Mutations in a minibinder designed against a nucleoside 2-deoxyribosyltransferase

The starting design is an 89-residue helical minibinder that rests its first and third helices on a nucleoside 2-deoxyribosyltransferase from Alphaproteobacteria. All structures here are predicted, and every binding outcome is computed from them rather than measured.

Target sequence: MRRIYLAGPDVFLPDPQAQAQAKKALCARYRFAGVFPLDGGLDLSGLSPFQAGLAIARANEELMRSADLMIANATPFRGPSLDAGTAYEMGFMRALGKPVLAYANVVGSYAERVAALSGQPLARSPAGHLVDDRGMAVEAFDMADNLMIVGAVEASGAKLVLAGVPAGAEHTDLTAFERCLEQVAQLFA

Starting design: SEEEAIAKRVERELWDIMDEADDYLDQMEEIAEESNDQEEIEELMEQLEEVFEEIDEFVEENRKYLPEYMLELVEILKEDYEDFLERNR

Predicted starting complex, target first:
Amino acid sequence: MRRIYLAGPDVFLPDPQAQAQAKKALCARYRFAGVFPLDGGLDLSGLSPFQAGLAIARANEELMRSADLMIANATPFRGPSLDAGTAYEMGFMRALGKPVLAYANVVGSYAERVAALSGQPLARSPAGHLVDDRGMAVEAFDMADNLMIVGAVEASGAKLVLAGVPAGAEHTDLTAFERCLEQVAQLFA
Amino acid sequence: SEEEAIAKRVERELWDIMDEADDYLDQMEEIAEESNDQEEIEELMEQLEEVFEEIDEFVEENRKYLPEYMLELVEILKEDYEDFLERNR
Repeated sequence: MRRIYLAGPDVFLPDPQAQAQAKKALCARYRFAGVFPLDGGLDLSGLSPFQAGLAIARANEELMRSADLMIANATPFRGPSLDAGTAYEMGFMRALGKPVLAYANVVGSYAERVAALSGQPLARSPAGHLVDDRGMAVEAFDMADNLMIVGAVEASGAKLVLAGVPAGAEHTDLTAFERCLEQVAQLFA
Repeated sequence: SEEEAIAKRVERELWDIMDEADDYLDQMEEIAEESNDQEEIEELMEQLEEVFEEIDEFVEENRKYLPEYMLELVEILKEDYEDFLERNR
């Protein structure tokens, strides 16, 4: 039975286990086993916060090695881009030669989100590059996120799924996640 | 809560037993494709059937802690074995 590593900021939700159960139930409907971060369990007692973080990172890498593919929640988290831990995990699975799929509960381009966070339109530098309100260059490849993230999904034979969702549902809506499962089913048919 | 902790442990234990079943099935599939040694396949079939009995007993004892998706996964494993039996006849 093929296993899907369920990456994303879902682990930071108020009830991450409810989200995990919902994703796993959807995976089972498509005949896949969903694997959520730390599903193997981990005893962190007696560890410092730093040591606990290292143990969690190592355990999640073991789970990814045991999985056949990944679906990442790439919804922007604490900024204009996906969760940094999720981005690392996408690169990890990509390097293992495993399919990487992803979704984001947002519409529009990365550049649009940078502009929205600054509260003003992007400007152009004298050299013609799009820049933010600090003059830092902004990617303009008409992509929903960083080119390495979009590129990992495309290299897997999939498309990054974008969905507009009701306000407040950005981190829990699973409509786009199910579209990822549809792509998985086609890839493994 | 204590109920949540029990359910989490029960799920993990069933996962481990299902992984054992999946490993036997993978070994049988590989042997069938390579040597096709029927004596070795039959030994693995006996072991796998014992694991399915263990799964059935575990599910019966712990049903109230098991989400429906896990019961669906158990059925998928059994279907994969039945499909193997049809092909290896």

On binder helix 1, W15 lies against target A33, D19 forms a salt bridge with target R3, and D22 hydrogen-bonds to the backbone of target M1. On binder helix 3, Y69 covers K24, A25 and A28 of a target helix, L73 and L77 meet target M1, and I76 and E79 engage target R31. Each trial mutates the best design so far, called the parent.

Trial 1. K8R, L73V and L77M are made together. Binder K8 only grazes target Q17, while both leucines contact target M1 and L73 also reaches target A28. The combination is predicted to be damaging and is dropped. The variant has no reliable pose. A shorter, β-branched valine may fit poorly against M1, but no mutation is isolated.

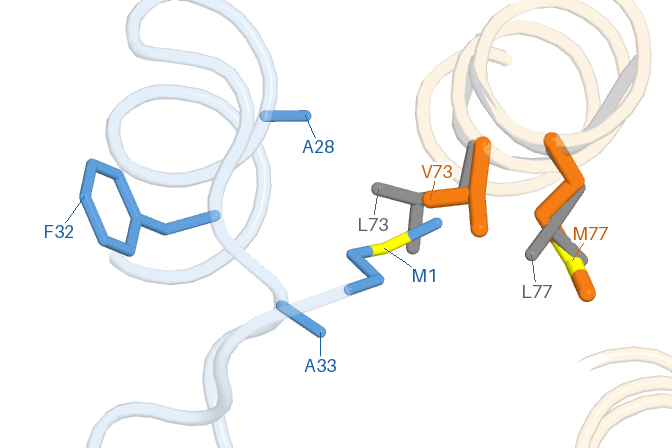
L73V and L77M, overlaid on the parent's pose near target M1, A28, F32 and A33, with old side chains gray, new ones orange and target residues blue. Each close-up shows one of several predicted models, with close polar atoms joined by dashes; the discussion ignores those that don't recur across predictions.

Trial 2. Y69D replaces the ring that covers target K24, A25 and A28. This is predicted to be severely damaging, and the parent stays. No dependable placement emerges. Although aspartate could in principle pair with the lysine, the alanines and the lysine's hydrocarbon stem probably need a broad nonpolar partner.

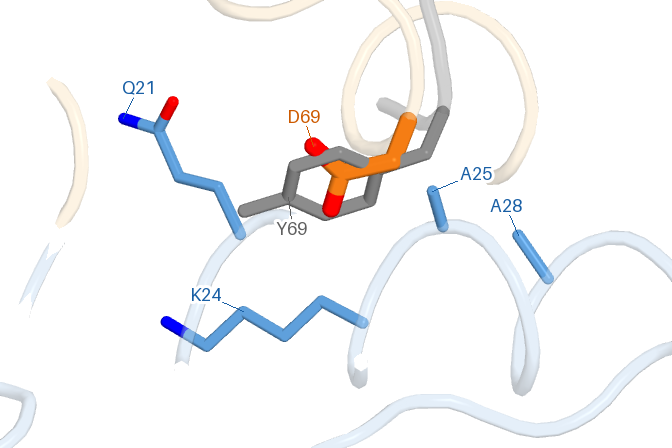
Y69D beside target Q21, K24, A25 and A28.

Trial 3. E79Q and D80G remove neighboring acids from helix 3. E79 forms a salt bridge with target R31, which D80 only brushes. The pair is predicted to be highly damaging and is discarded. The binding mode becomes uncertain. Loss of the salt bridge could be responsible, as could glycine's tendency to loosen a helix.

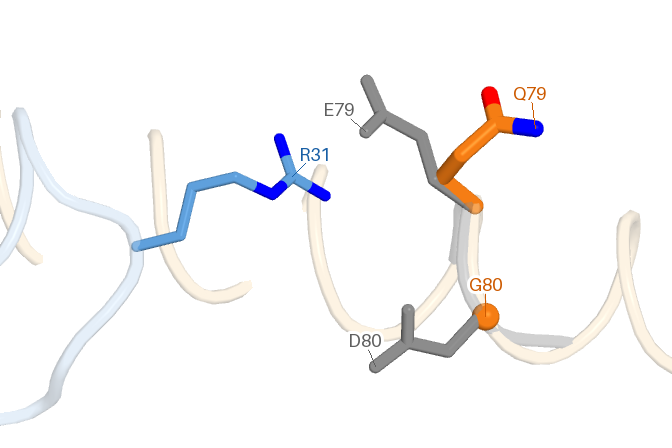
E79Q and D80G, overlaid on the parent's pose near target R31.

Trial 4. L73M, L77I and E79Q alter the leucines around target M1 and the acid paired with target R31. The prediction is that the set is damaging, so it is not kept. Without a trustworthy pose, the effect of reshaping the nonpolar contact cannot be separated from that of removing the charge.

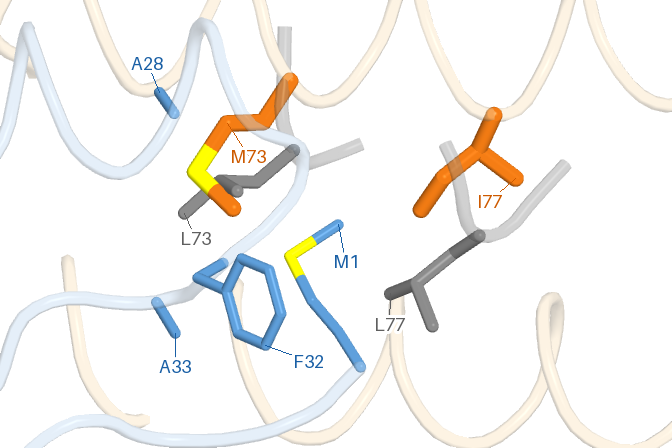
L73M and L77I near target M1, A28, F32 and A33.

Trial 5. E72R reverses the charge of a residue in marginal contact with target A28 and R29. It is predicted to be advantageous, and the variant becomes the parent. R72 now lies against A28, though it also brings positive charge close to target R31. The added packing from its long side chain may outweigh that repulsion.

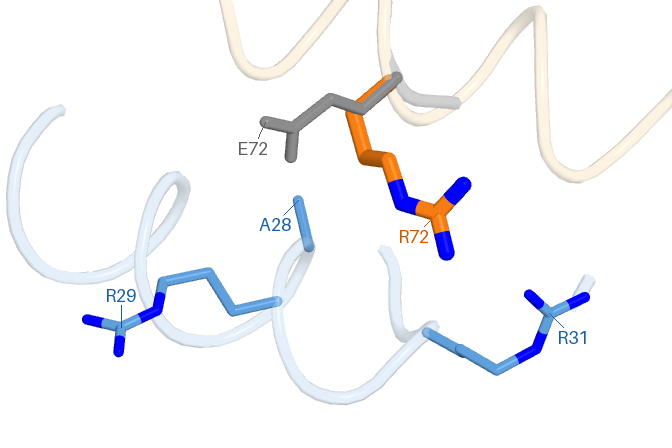
E72R with target A28, R29 and R31.

Trial 6. D22Y changes an aspartate that sits against target M1, hydrogen-bonds to its backbone and forms a salt bridge with target R3. Alone, this mutation is predicted to be severely damaging, and D22 is retained. The variant cannot be placed with confidence. A small carboxylate seems suited to this polar spot at the start of the target chain, where a bulky, neutral ring is unlikely to reproduce its interactions.

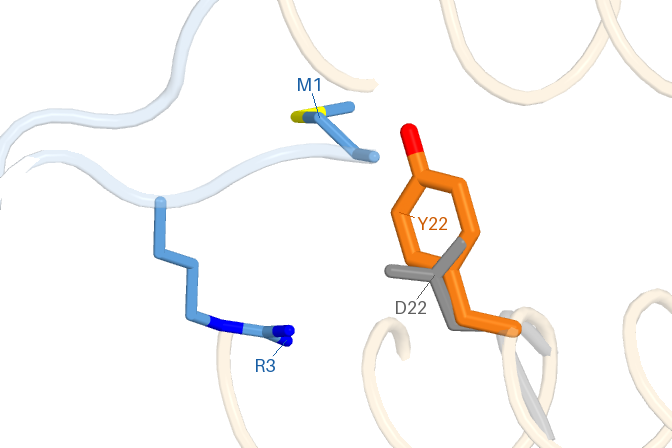
D22Y, overlaid on the parent's pose beside target M1 and R3.

Trial 7. R12E and E79K are opposite charge reversals. Binder R12 skims G40 and G41 in a target loop, and E79 pairs with target R31. Together they are predicted to be strongly damaging, leaving the parent unchanged. There is no reliable pose to inspect. A lysine facing R31 would turn attraction into repulsion, a plausible cause, although R12E may contribute.

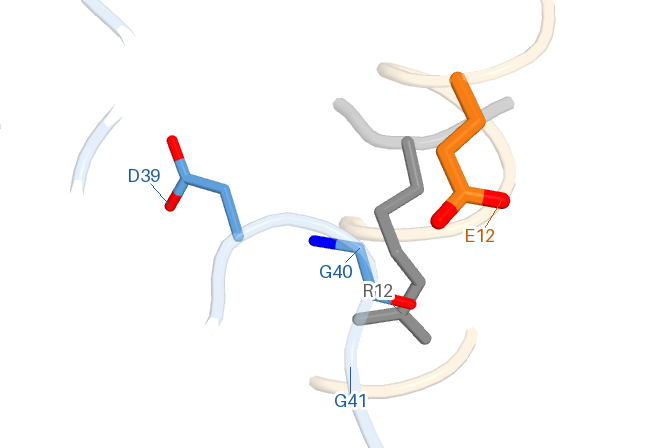
R12E near target D39, G40 and G41.

Trial 8. R12D, D19M and Y69W span both interface helices. In the parent, R12 is at the fringe of target G40 and G41, D19 pairs with target R3, and Y69 rests on target K24 and A25. The set is predicted to be strongly advantageous, and all three are carried forward. D12 settles against G40, M19 trades the salt bridge for packing along R3, and binder W15 gains contact with target V35. W69 keeps the tyrosine's contacts with K24 and A25 and extends to target Q21, with which it forms a hydrogen bond. A larger ring bearing a donor plausibly suits this helix face, but the gain belongs to the set as a whole.

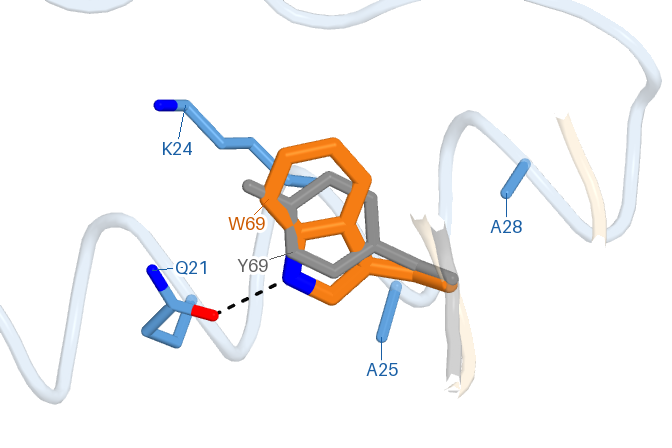
Y69W against target Q21, K24, A25 and A28.

Trial 9. W69F and E79N change the ring spanning target Q21, K24 and A25 and the partner of target R31. The pair is predicted to be very damaging and is set aside. Its pose is unresolved. Phenylalanine lacks the indole's hydrogen-bond donor and asparagine lacks the charge, so either loss could matter.

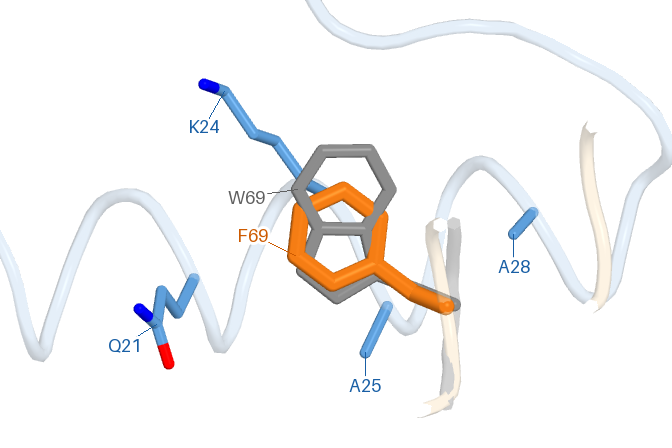
W69F beside target Q21, K24, A25 and A28.

Trial 10. W69M is combined with I76F, which replaces an isoleucine lying against target R31. W69 is the residue covering target Q21, K24 and A25. Predicted to be severely damaging, this variant does not displace the parent, and no convincing pose is found. Flexible methionine may be a poor substitute for a flat ring, and phenylalanine may crowd R31.

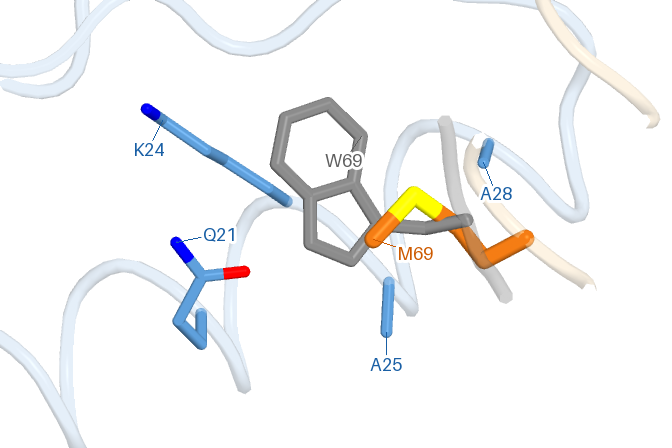
W69M near target Q21, K24, A25 and A28.

Trial 11. W15F, L73I and L77A alter nonpolar positions. W15 contacts R3, A33 and V35 on the target's strands, L73 contacts target M1, A28 and A33, and L77 touches M1. The combination is predicted to be highly damaging and is dropped. F15 shifts to target V35, D39, G40 and L63, and I73 keeps the leucine's partners, but A77 makes no lasting contact. Binder D22 exchanges its hydrogen bond to M1 for a salt bridge with R3, and binder R72 leaves A28. A weakened hold around M1 is a possible explanation.

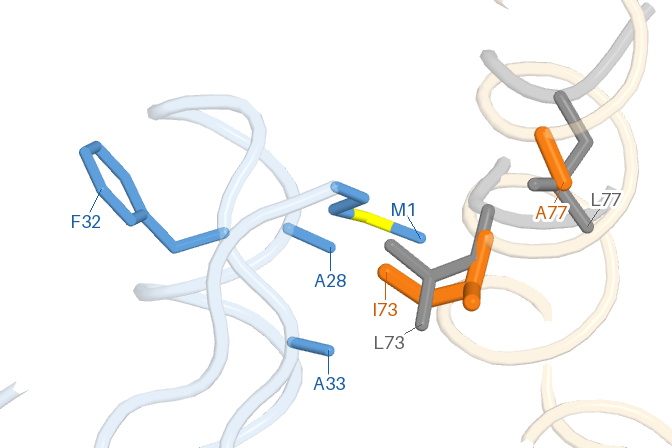
L73I and L77A with target M1, A28, F32 and A33.

Trial 12. L73I is made alone, at the position contacting target M1, A28 and A33. It is predicted to be damaging, so leucine stays. Isoleucine reaches the same residues, but binder L77 loses contact with M1 while binder I76 gains it. Branching nearer the backbone may disturb how the helix seats there. The penalty is smaller than in trial 11, suggesting that the other mutations added to that loss.

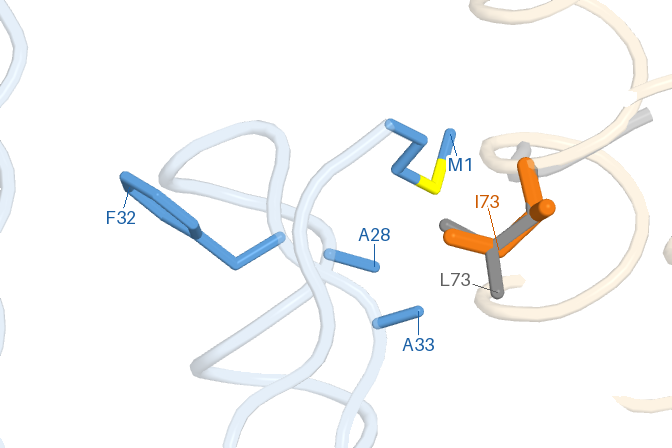
L73I with target M1, A28, F32 and A33.

Trial 13. W15F is paired with M70Q. W15 lies on target R3, A33 and V35, whereas M70 has no consistent contact with the target. The pair is predicted to be advantageous and becomes the parent. F15 touches only R3, Q70 stays clear of the target, and binder R72 loses its contact with target A28. Like charges also approach: binder K8 nears target K24, and binder E11 and D12 near target D39. These contacts do not explain the gain, and neither mutation can be credited alone.

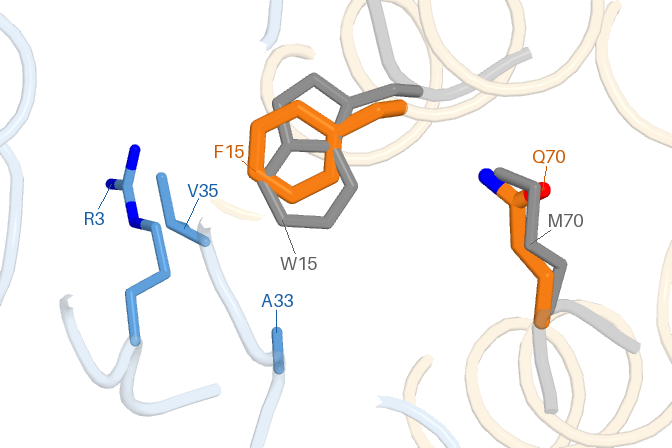
W15F and M70Q, shown with target R3, A33 and V35.

Trial 14. K8E, D22I and L73F are introduced together. K8 forms a salt bridge with target D39 while close to target K24, D22 hydrogen-bonds to target M1, and L73 meets target M1, A28 and A33. The result is predicted to be severely damaging, and the parent stands. With no secure pose, the candidate causes are an acid facing D39, a lost hydrogen bond and an oversized ring at position 73.

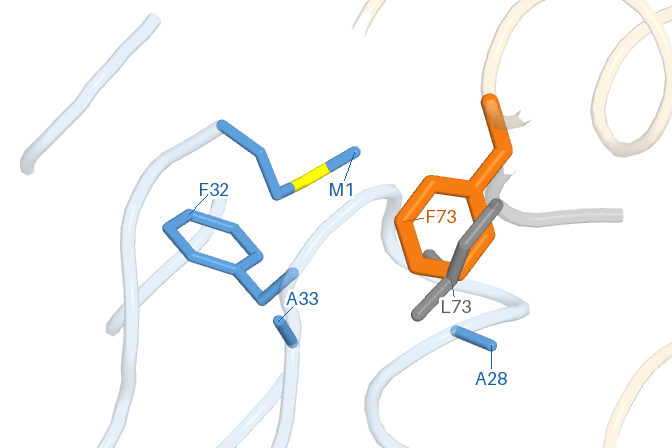
L73F near target M1, A28, F32 and A33.

Trial 15. W69V shrinks the residue that hydrogen-bonds to target Q21 and covers target K24 and A25. This single mutation is predicted to be strongly damaging and is not kept. Valine still touches K24 and A25 but no longer reaches Q21. Helix 1 contacts also change, with salt bridges lost between binder K8 and target D39 and between binder E11 and target K24. The tryptophan therefore appears to help position the binder beyond its own patch.

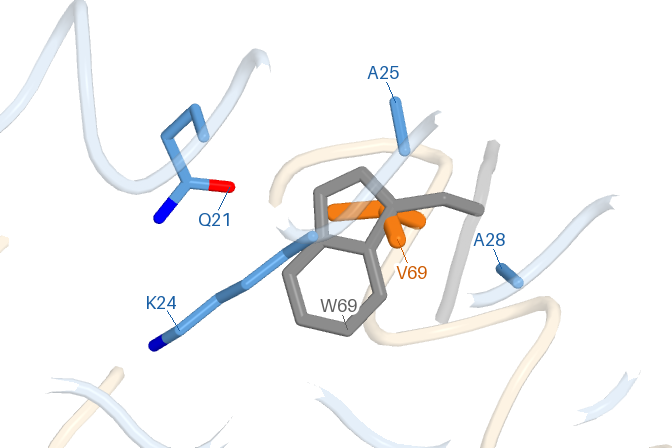
W69V against target Q21, K24, A25 and A28.

The best design overall comes from trial 13 and carries R12D, W15F, D19M, Y69W, M70Q and E72R. Its interface is modelled with confidence, and it is predicted to bind much better than the starting design.

Final design: SEEEAIAKRVEDELFDIMMEADDYLDQMEEIAEESNDQEEIEELMEQLEEVFEEIDEFVEENRKYLPEWQLRLVEILKEDYEDFLERNR

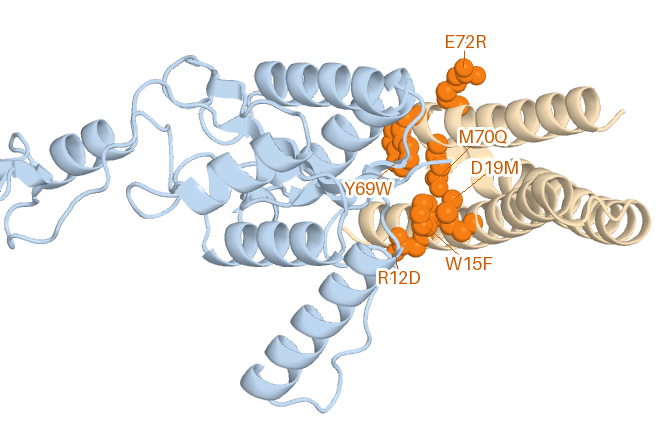
The final complex, with the target pale blue, the binder pale orange and side chains that differ from the start as orange spheres.

For this target, the predictions favor a large aromatic residue at binder position 69, with tryptophan spanning target Q21, K24 and A25; aspartate and valine are each costly there. Around target M1 they favor a small acid at position 22 and leucine at 73, where even isoleucine does worse, flanked by I76 and L77. Target R31 appears to want glutamate at 79: every variant lacking it fares worse, though each carries other mutations. Arginine is preferred to glutamate at 72.

On helix 1, the favored design places nonpolar F15 and M19 along target R3 and D12 against target G40, with K8 and E11 pairing with target D39 and K24, respectively, although none of these is tested alone. The predictions argue against shrinking position 69, putting a bulky neutral residue at 22 or a β-branched one at 73 and, less certainly, removing the negative charge opposite R31.